The target was a WD domain, G-beta repeat protein from Strongyloidea, possibly a single domain of it.

Target sequence: MVRVSPDGALFASASNDQSIIVWALQSKSVKATLREHEHVVECVEWAPDSALAPIRTEAGHKANGDLGAGPTHVVVSGSRDKMIKIWDALSGTVLFSLIGHDNWVRGLRFHPRGKFLVSVADDKTLRVWDLAQRRCAKTIDAHQHFVTSVGE

Starting binder sequence: QKEEEIDEIIFTLEILIIAFIIFMPQSKEDKEELEEKMEEYIEEFDESDEDYEEVLEKIFEKFIELLSKYGYSKKEIKKIVKIFKELLQ

Here is the predicted structure of the unmutated complex.
Amino acid sequence: MVRVSPDGALFASASNDQSIIVWALQSKSVKATLREHEHVVECVEWAPDSALAPIRTEAGHKANGDLGAGPTHVVVSGSRDKMIKIWDALSGTVLFSLIGHDNWVRGLRFHPRGKFLVSVADDKTLRVWDLAQRRCAKTIDAHQHFVTSVGE
Amino acid sequence: QKEEEIDEIIFTLEILIIAFIIFMPQSKEDKEELEEKMEEYIEEFDESDEDYEEVLEKIFEKFIELLSKYGYSKKEIKKIVKIFKELLQ
């Protein structure tokens, strides 16, 4: 799976070796290898610019005078290790993780104005994450709402 | 603005498509049908003066149709739709 950054300068690809590779599109060179997941990476998404402020706040970048406002390119990933990780895509470091899913994280989507992140996983839940507080704000649990009417 | 509304429609459709994983695991064909409808709803809204709320209702009507096809009761569908509408407000 491959995703192009919002500014079109980078792309991120998940590798079968549990890593994510960030590439510079123009030079076709590797910018970073994101290697902290303990299992296959199932999904990768870029944070929109509107999500950067809450992410920087949680990562400890409170618009201090330390070379500026913090990460400019942020990748989020979901893995079979049940973890969601938020990365500085240029430095290759994990900014923080979102923990709560009980199975493989299959999909991720940012709100277009950066209000929250949505995840879905094989634990049959959809979770809404408050990025500034690094916590799950809402859970929709499909498994508990539905009893199969057909024998299996 | 119209651009923000288009972004919200796209997001709504993307959320419903990835929710397919947890609610409707059985048919690749139905997922592809929803994805094709996604493109139609976006074009319909972008090319016409249709009200944002009318397009959003069409999107949820299709989602309800698919939930019903997968055996969810009207009571279950009402709960699921309410949760998603509250999420997207």
């Amino acid at each position: 799976m491959v995703r192009v950054s919002p500014d079109g300068a980078l792309f991120a690809s998940a590798s079968n070796d549990q890593s994510i590779i960030v590439w510079a599109l123009q030079s076709k060179s590797v910018k970073a290898t994101l290697r902290e997941h303990e299992h296959v990476v199932e999904c990768v998404e870029w944070a929109p610019d509107s999500a950067l402020a809450p992410i920087r706040t949680e990562a400890g970048h409170k618009a201090n005078g330390d070379l500026g406002a913090g990460p400019t390119h942020v990748v989020v990933s979901g893995s079979r290790d049940k973890m969601i990780k938020i990365w500085d895509a240029l430095s290759g470091t994990v900014l923080f993780s979102l923990i709560g899913h009980d199975n493989w994280v299959r999909g991720l989507r940012f709100h277009p104005r950066g209000k929250f992140l949505v995840s879905v996983a094989d634990d049959k839940t959809l979770r809404v994450w408050d990025l500034a507080q690094r916590r799950c704000a809402k859970t929709i649990d499909a498994h508990q709402h539905f009893v199969t009417s057909v024998g299996e | 603005q119209k651009e923000e509304e288009i972004d919200e429609i796209i997001f709504t459709l993307e959320i419903l498509i990835i929710a397919f994983i947890i609610f409707m695991p059985q048919s690749k064909e139905d997922k592809e049908e929803l994805e094709e409808k996604m493109e139609e709803y976006i074009e319909e809204f972008d090319e016409s003066d249709e009200d944002y709320e009318e397009v959003l209702e069409k999107i949820f009507e299709k989602f309800i149709e698919l939930l019903s096809k997968y055996g969810y009761s009207k009571k279950e569908i009402k709960k699921i739709v309410k949760i998603f509408k509250e999420l997207l407000q």

All structures and binding effects were computed from predicted complexes, and none was measured.

The first variant put asparagine in place of the binder's Glu14, leucine in place of Ile15 and glutamate in place of Ile22. The model expected binding to fall sharply and could not place the binder reliably. On the first helix, Glu14 had formed a salt bridge with target Arg109, Ile15 had rested against target Arg109 and Val118, and Ile22 against target Lys124, Thr125, Leu126 and Ala142. Losing an ion pair or burying a charge may have been costly. The starting binder remained the working design.

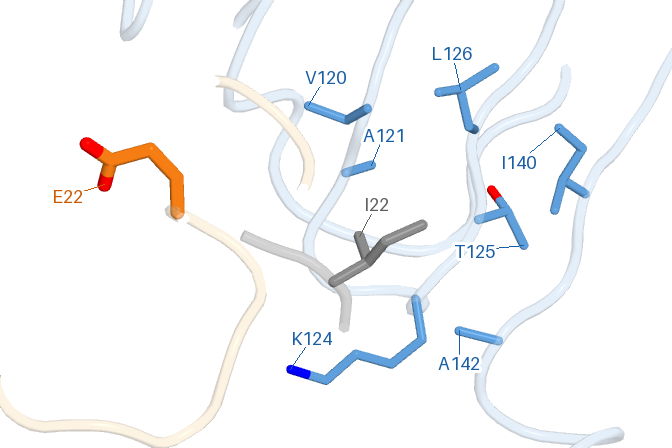
Glutamate in place of Ile22, overlaid on the earlier pose near target Lys124, Thr125 and Leu126, with the old side chain gray, the new one orange and target residues blue. In every panel, a dashed line is a polar contact in that particular model; the description keeps to bonds found in a majority of the models.

Tyrosine in place of binder Phe11, methionine in place of Ile83 and glutamine in place of Glu86 seemed to diminish predicted affinity greatly, leaving the pose uncertain. Phe11 had nestled among target Phe110, His111, Pro112 and Phe116, where an added hydroxyl might fit poorly. On the fourth helix, Ile83 had met target Ile140 and Glu86 had grazed target Lys138. No single change could be blamed, and none was kept.

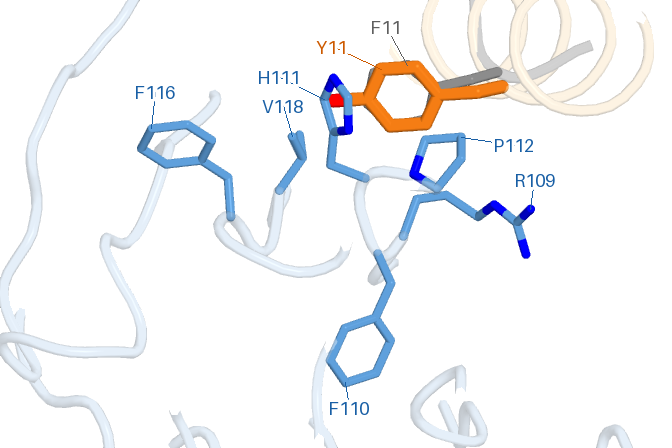
Tyrosine in place of Phe11, with target Phe110, His111, Pro112 and Phe116.

Where aspartate stood in place of binder Ala19, tyrosine in place of Phe84 and lysine in place of Leu87, predicted affinity dropped steeply, with no dependable binding arrangement. Ala19 had brushed target Leu126, Phe84 had covered target Leu126 and Ile140, and Leu87 had lain against target Phe116 and Val128. All the changes brought polar groups toward a hydrophobic surface, probably at a cost in desolvation. They were discarded.

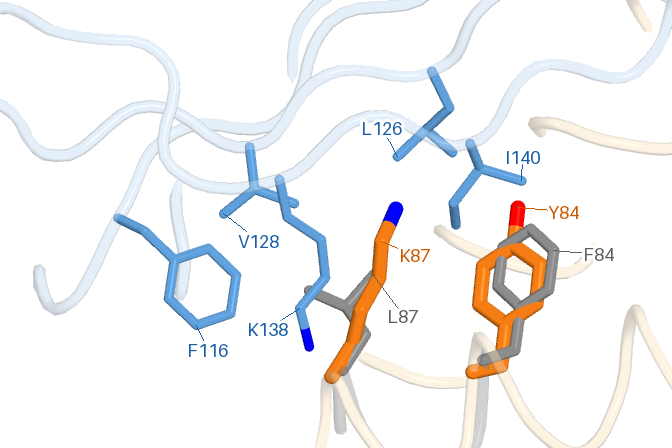
Lysine in place of Leu87 and tyrosine in place of Phe84, overlaid on the earlier pose by target Phe116, Leu126, Val128 and Ile140.

Isoleucine in place of Glu8 in the binder was expected to raise affinity for the target. The glutamate had made a hydrogen bond to target His111 and a salt bridge with target Arg113, whereas isoleucine leaned on target Pro112. Nonpolar contact with the proline ring may have been worth more than polar bonds competing with water. This variant became the working design.

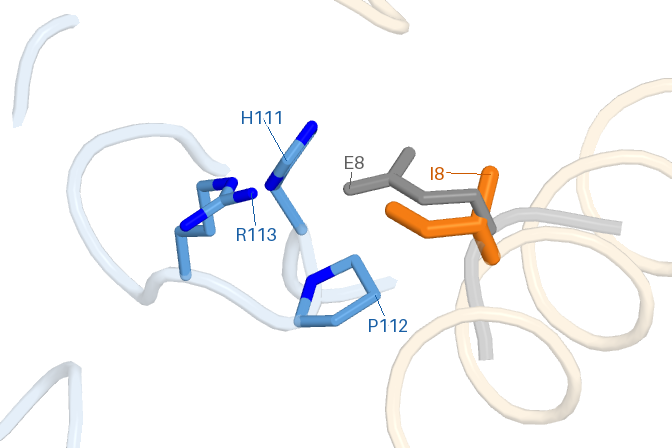
Isoleucine in place of Glu8, beside target His111, Pro112 and Arg113.

With alanine in place of Asp7, valine in place of Ile15 and valine in place of Glu86, the binder was predicted to track the working design closely. Ala7 still touched target Pro112, and Val15 still reached target Arg109 and Val118. Glu86's salt bridge with target Lys138 disappeared, while binder Ile22 gained contact with target Val120 and binder Ile80 with target Ile140. The bridge was apparently dispensable or compensated for. The changes were not adopted.

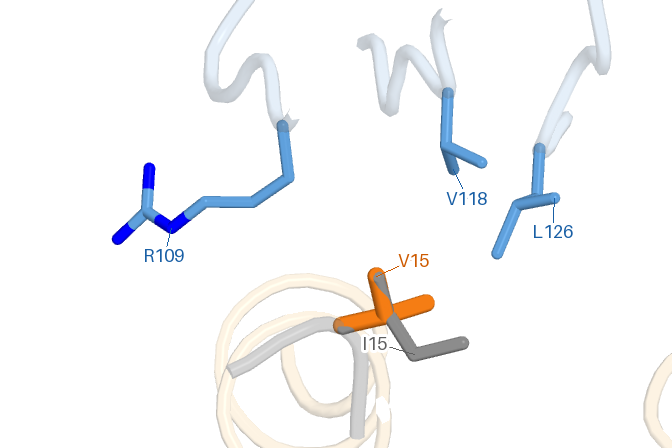
Valine in place of Ile15, near target Arg109, Val118 and Leu126.

For methionine in place of binder Ile18 and histidine in place of Lys75, the model expected binding to rise. Ile18 had contacted target Gly107, Arg109 and Val120. The longer, more flexible methionine kept these and spread across the strands to target Leu108, Val118 and Ser119, although binder Ile15 lost touch with target Arg109. Neither residue at position 75 engaged the target consistently, so methionine was the likelier cause, though it was not tested alone. Both changes were carried forward.

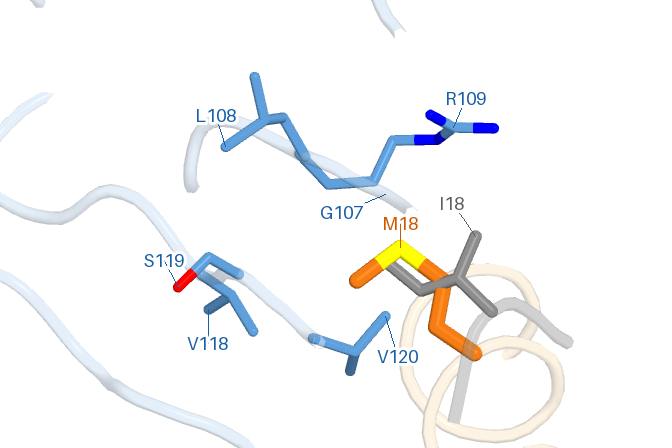
Methionine in place of Ile18, with target Gly107, Leu108, Arg109, Val118, Ser119 and Val120.

Alanine in place of binder Asp7, together with arginine in place of Ile21, seemed to leave predicted affinity intact. Ala7 kept the contact with target Pro112. Ile21 had no lasting partner in the working design, while arginine lay alongside target Arg106, where repulsion between the positive charges may have offset the added contact. The working design stayed as it was.

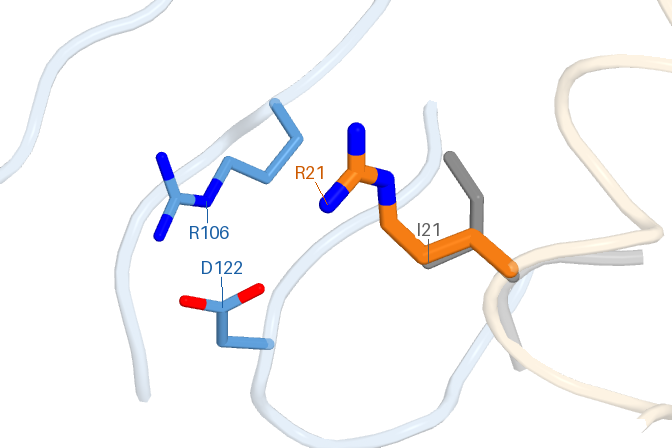
Arginine in place of Ile21, near target Arg106 and Asp122.

Where serine stood in place of binder Leu13, arginine in place of Ile21 and lysine in place of Glu40, predicted affinity climbed. Arg21 again lay by target Arg106, but now also formed a salt bridge with target Asp122, which may have eased the repulsion. Positions 13 and 40 stayed clear of the target before and after. Since arginine had brought no gain in the previous variant, those changes may have helped indirectly, though the contacts did not show how. All three entered the working design.

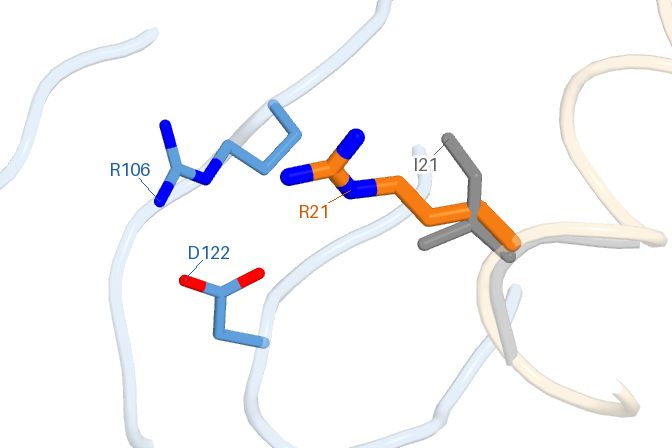
Arginine in place of Ile21, with target Arg106 and Asp122.

Methionine in place of Glu4, asparagine in place of Ile22 and valine in place of Lys79 in the binder were expected to lower affinity, and the pose shifted. Met4 newly reached target Pro112 and Arg113, and Val79 reached target Ala142 and Gln144. Asn22 met target Arg106 and Val120 but gave up Lys124, Thr125 and Leu126, as binder Phe23 moved onto target Val120, Lys124 and Thr125. Binder Met18 left target Leu108, and binder Arg21 left target Arg106. Losing a hydrophobic anchor at position 22 could explain the rearrangement, but that change was not isolated. The variant was set aside.

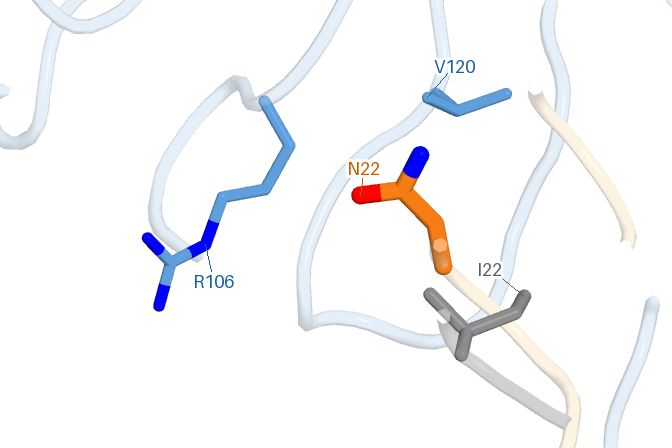
Asparagine in place of Ile22, by target Arg106 and Val120, with the old binder overlaid on the new pose.

Carrying lysine in place of Leu87 as its only change, the binder was predicted to underperform the working design. Lysine retained target Val128 but traded target Phe116 for Lys138, and binder Glu86 lost its salt bridge to that same residue. A positive charge seemed poorly suited to a hydrophobic patch bordered by another lysine. Leucine was retained.

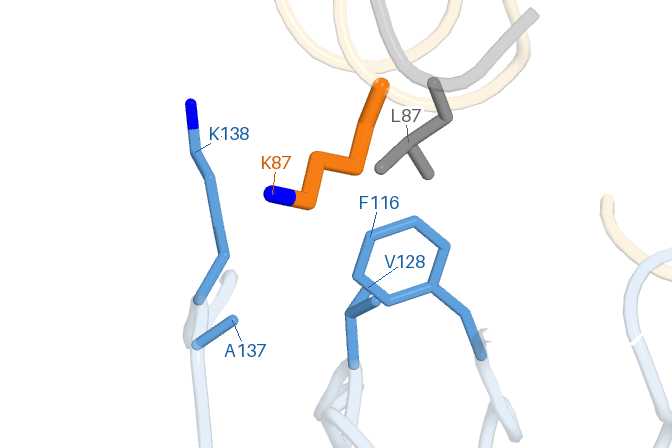
Lysine in place of Leu87, among target Phe116, Val128 and Lys138.

For valine in place of binder Ile15 alone, the model expected binding to hold. The smaller branched side chain still met target Val118. Binder Leu87 exchanged target Phe116 for Val118, and binder Ile8 lost target Pro112, at no evident net cost. The working design kept isoleucine.

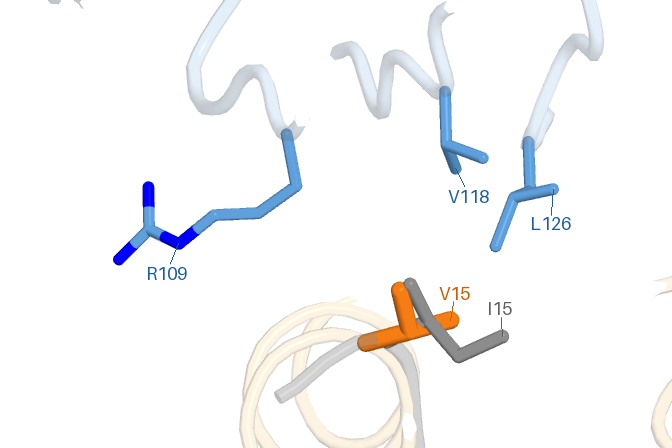
Valine in place of Ile15, with target Arg109, Val118 and Leu126.

Alanine in place of binder Asp7, on its own, seemed to leave modelled affinity unchanged. Either residue touched target Pro112, suggesting that the carboxylate contributed little. The change was not taken up.

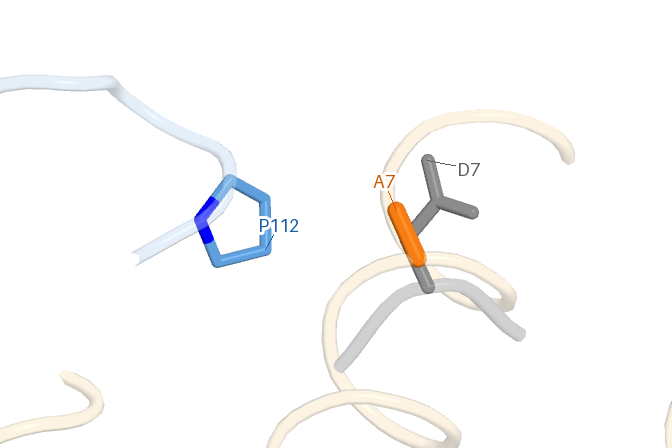
Alanine in place of Asp7, beside target Pro112.

Where arginine stood in place of binder Glu14 and valine in place of Ile15, predicted affinity slipped. Arg14 still touched target Arg109, but like charges now faced each other where the salt bridge had been. Val15 met target Arg109 and Val118, and binder Leu87 gained target Val118. Binder Ile8 lost target Pro112, and binder Glu76 lost its hydrogen bond to target His145. Because valine alone had been tolerated, the charge reversal was the probable cause. Neither change was kept.

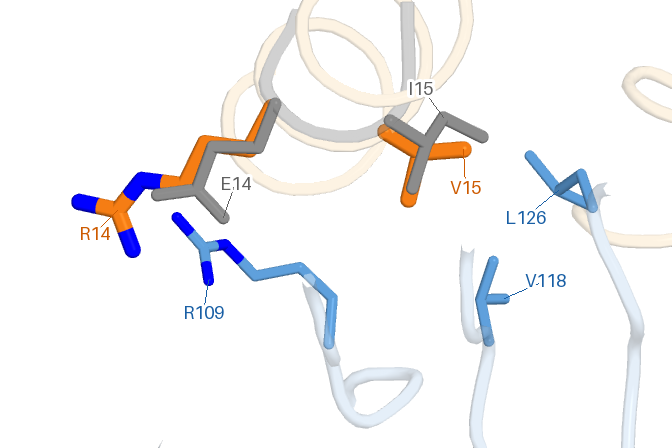
Arginine in place of Glu14 and valine in place of Ile15, near target Arg109 and Val118.

Valine in place of Lys79 in the binder was expected to leave affinity for the target intact. Neither side chain made a persistent target contact, so valine's earlier reach to target Ala142 and Gln144 had probably depended on the shifted pose. Lysine stayed.

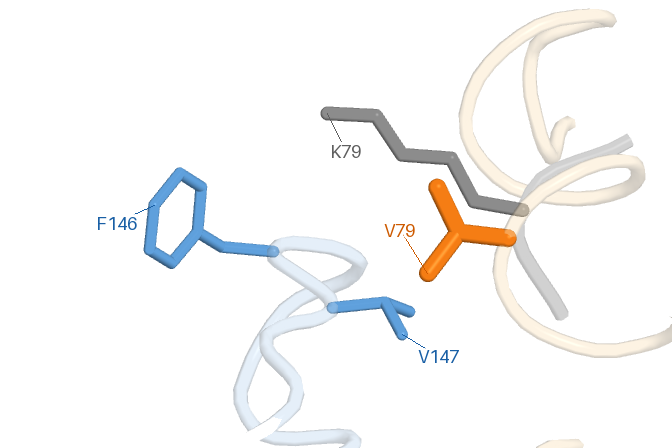
Valine in place of Lys79, with target Phe146 and Val147.

With aspartate in place of Glu14 and histidine in place of Tyr72, the binder was predicted to roughly match the working design. The shorter acid preserved the salt bridge with target Arg109, suggesting that charge mattered more than length. In a binder loop, His72 only grazed target His145, against which tyrosine had rested, and binder Glu76 lost its hydrogen bond to that residue. These changes were not adopted.

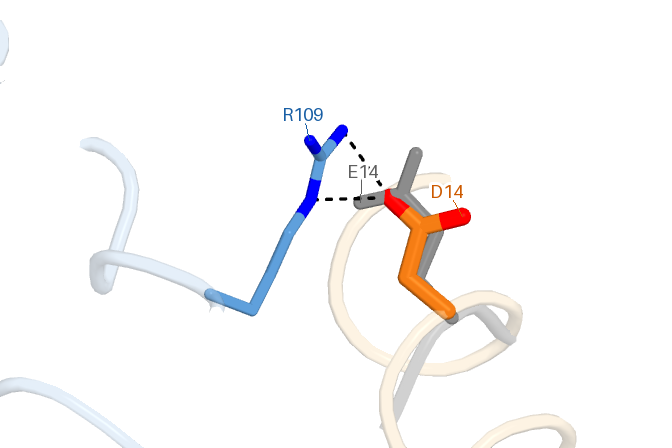
Aspartate in place of Glu14, beside target Arg109.

The best design overall carried isoleucine in place of Glu8, serine in place of Leu13, methionine in place of Ile18, arginine in place of Ile21, lysine in place of Glu40 and histidine in place of Lys75. It was predicted to bind far better than the starting binder, with a confidently modelled interface.

Final sequence: QKEEEIDIIIFTSEILIMAFRIFMPQSKEDKEELEEKMEKYIEEFDESDEDYEEVLEKIFEKFIELLSKYGYSKHEIKKIVKIFKELLQ

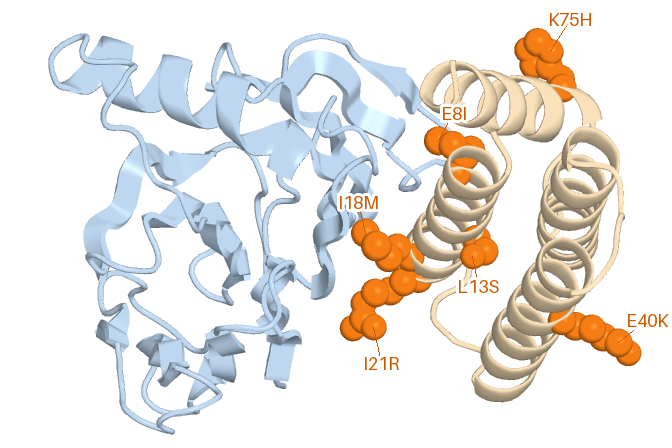
The whole final complex, with the target pale blue, the binder pale orange and side chains that differ from the start as orange spheres.

The predictions favored a largely hydrophobic face on the binder's first and fourth helices. Binder Ile8 and Phe11 covered the region around target Pro112, with isoleucine or valine at position 15 on target Val118 and flexible Met18 across the strands from target Gly107 to Leu108 and Val118 to Val120. Binder Ile22, Phe23, Ile83, Phe84 and Leu87 covered the patch formed by target Phe116, Val120, Leu126, Val128 and Ile140.

Among charged residues, the predictions favored an acid at binder position 14 facing target Arg109, and Arg21 when it paired with target Asp122, as it did alongside Ser13 and Lys40. Binder positions 7, 72 and 79 tolerated the changes tried. The predictions argued against positive charge at binder positions 14 and 87 and, less certainly because those changes came in groups, against added polarity at positions 11, 19, 22 and 84.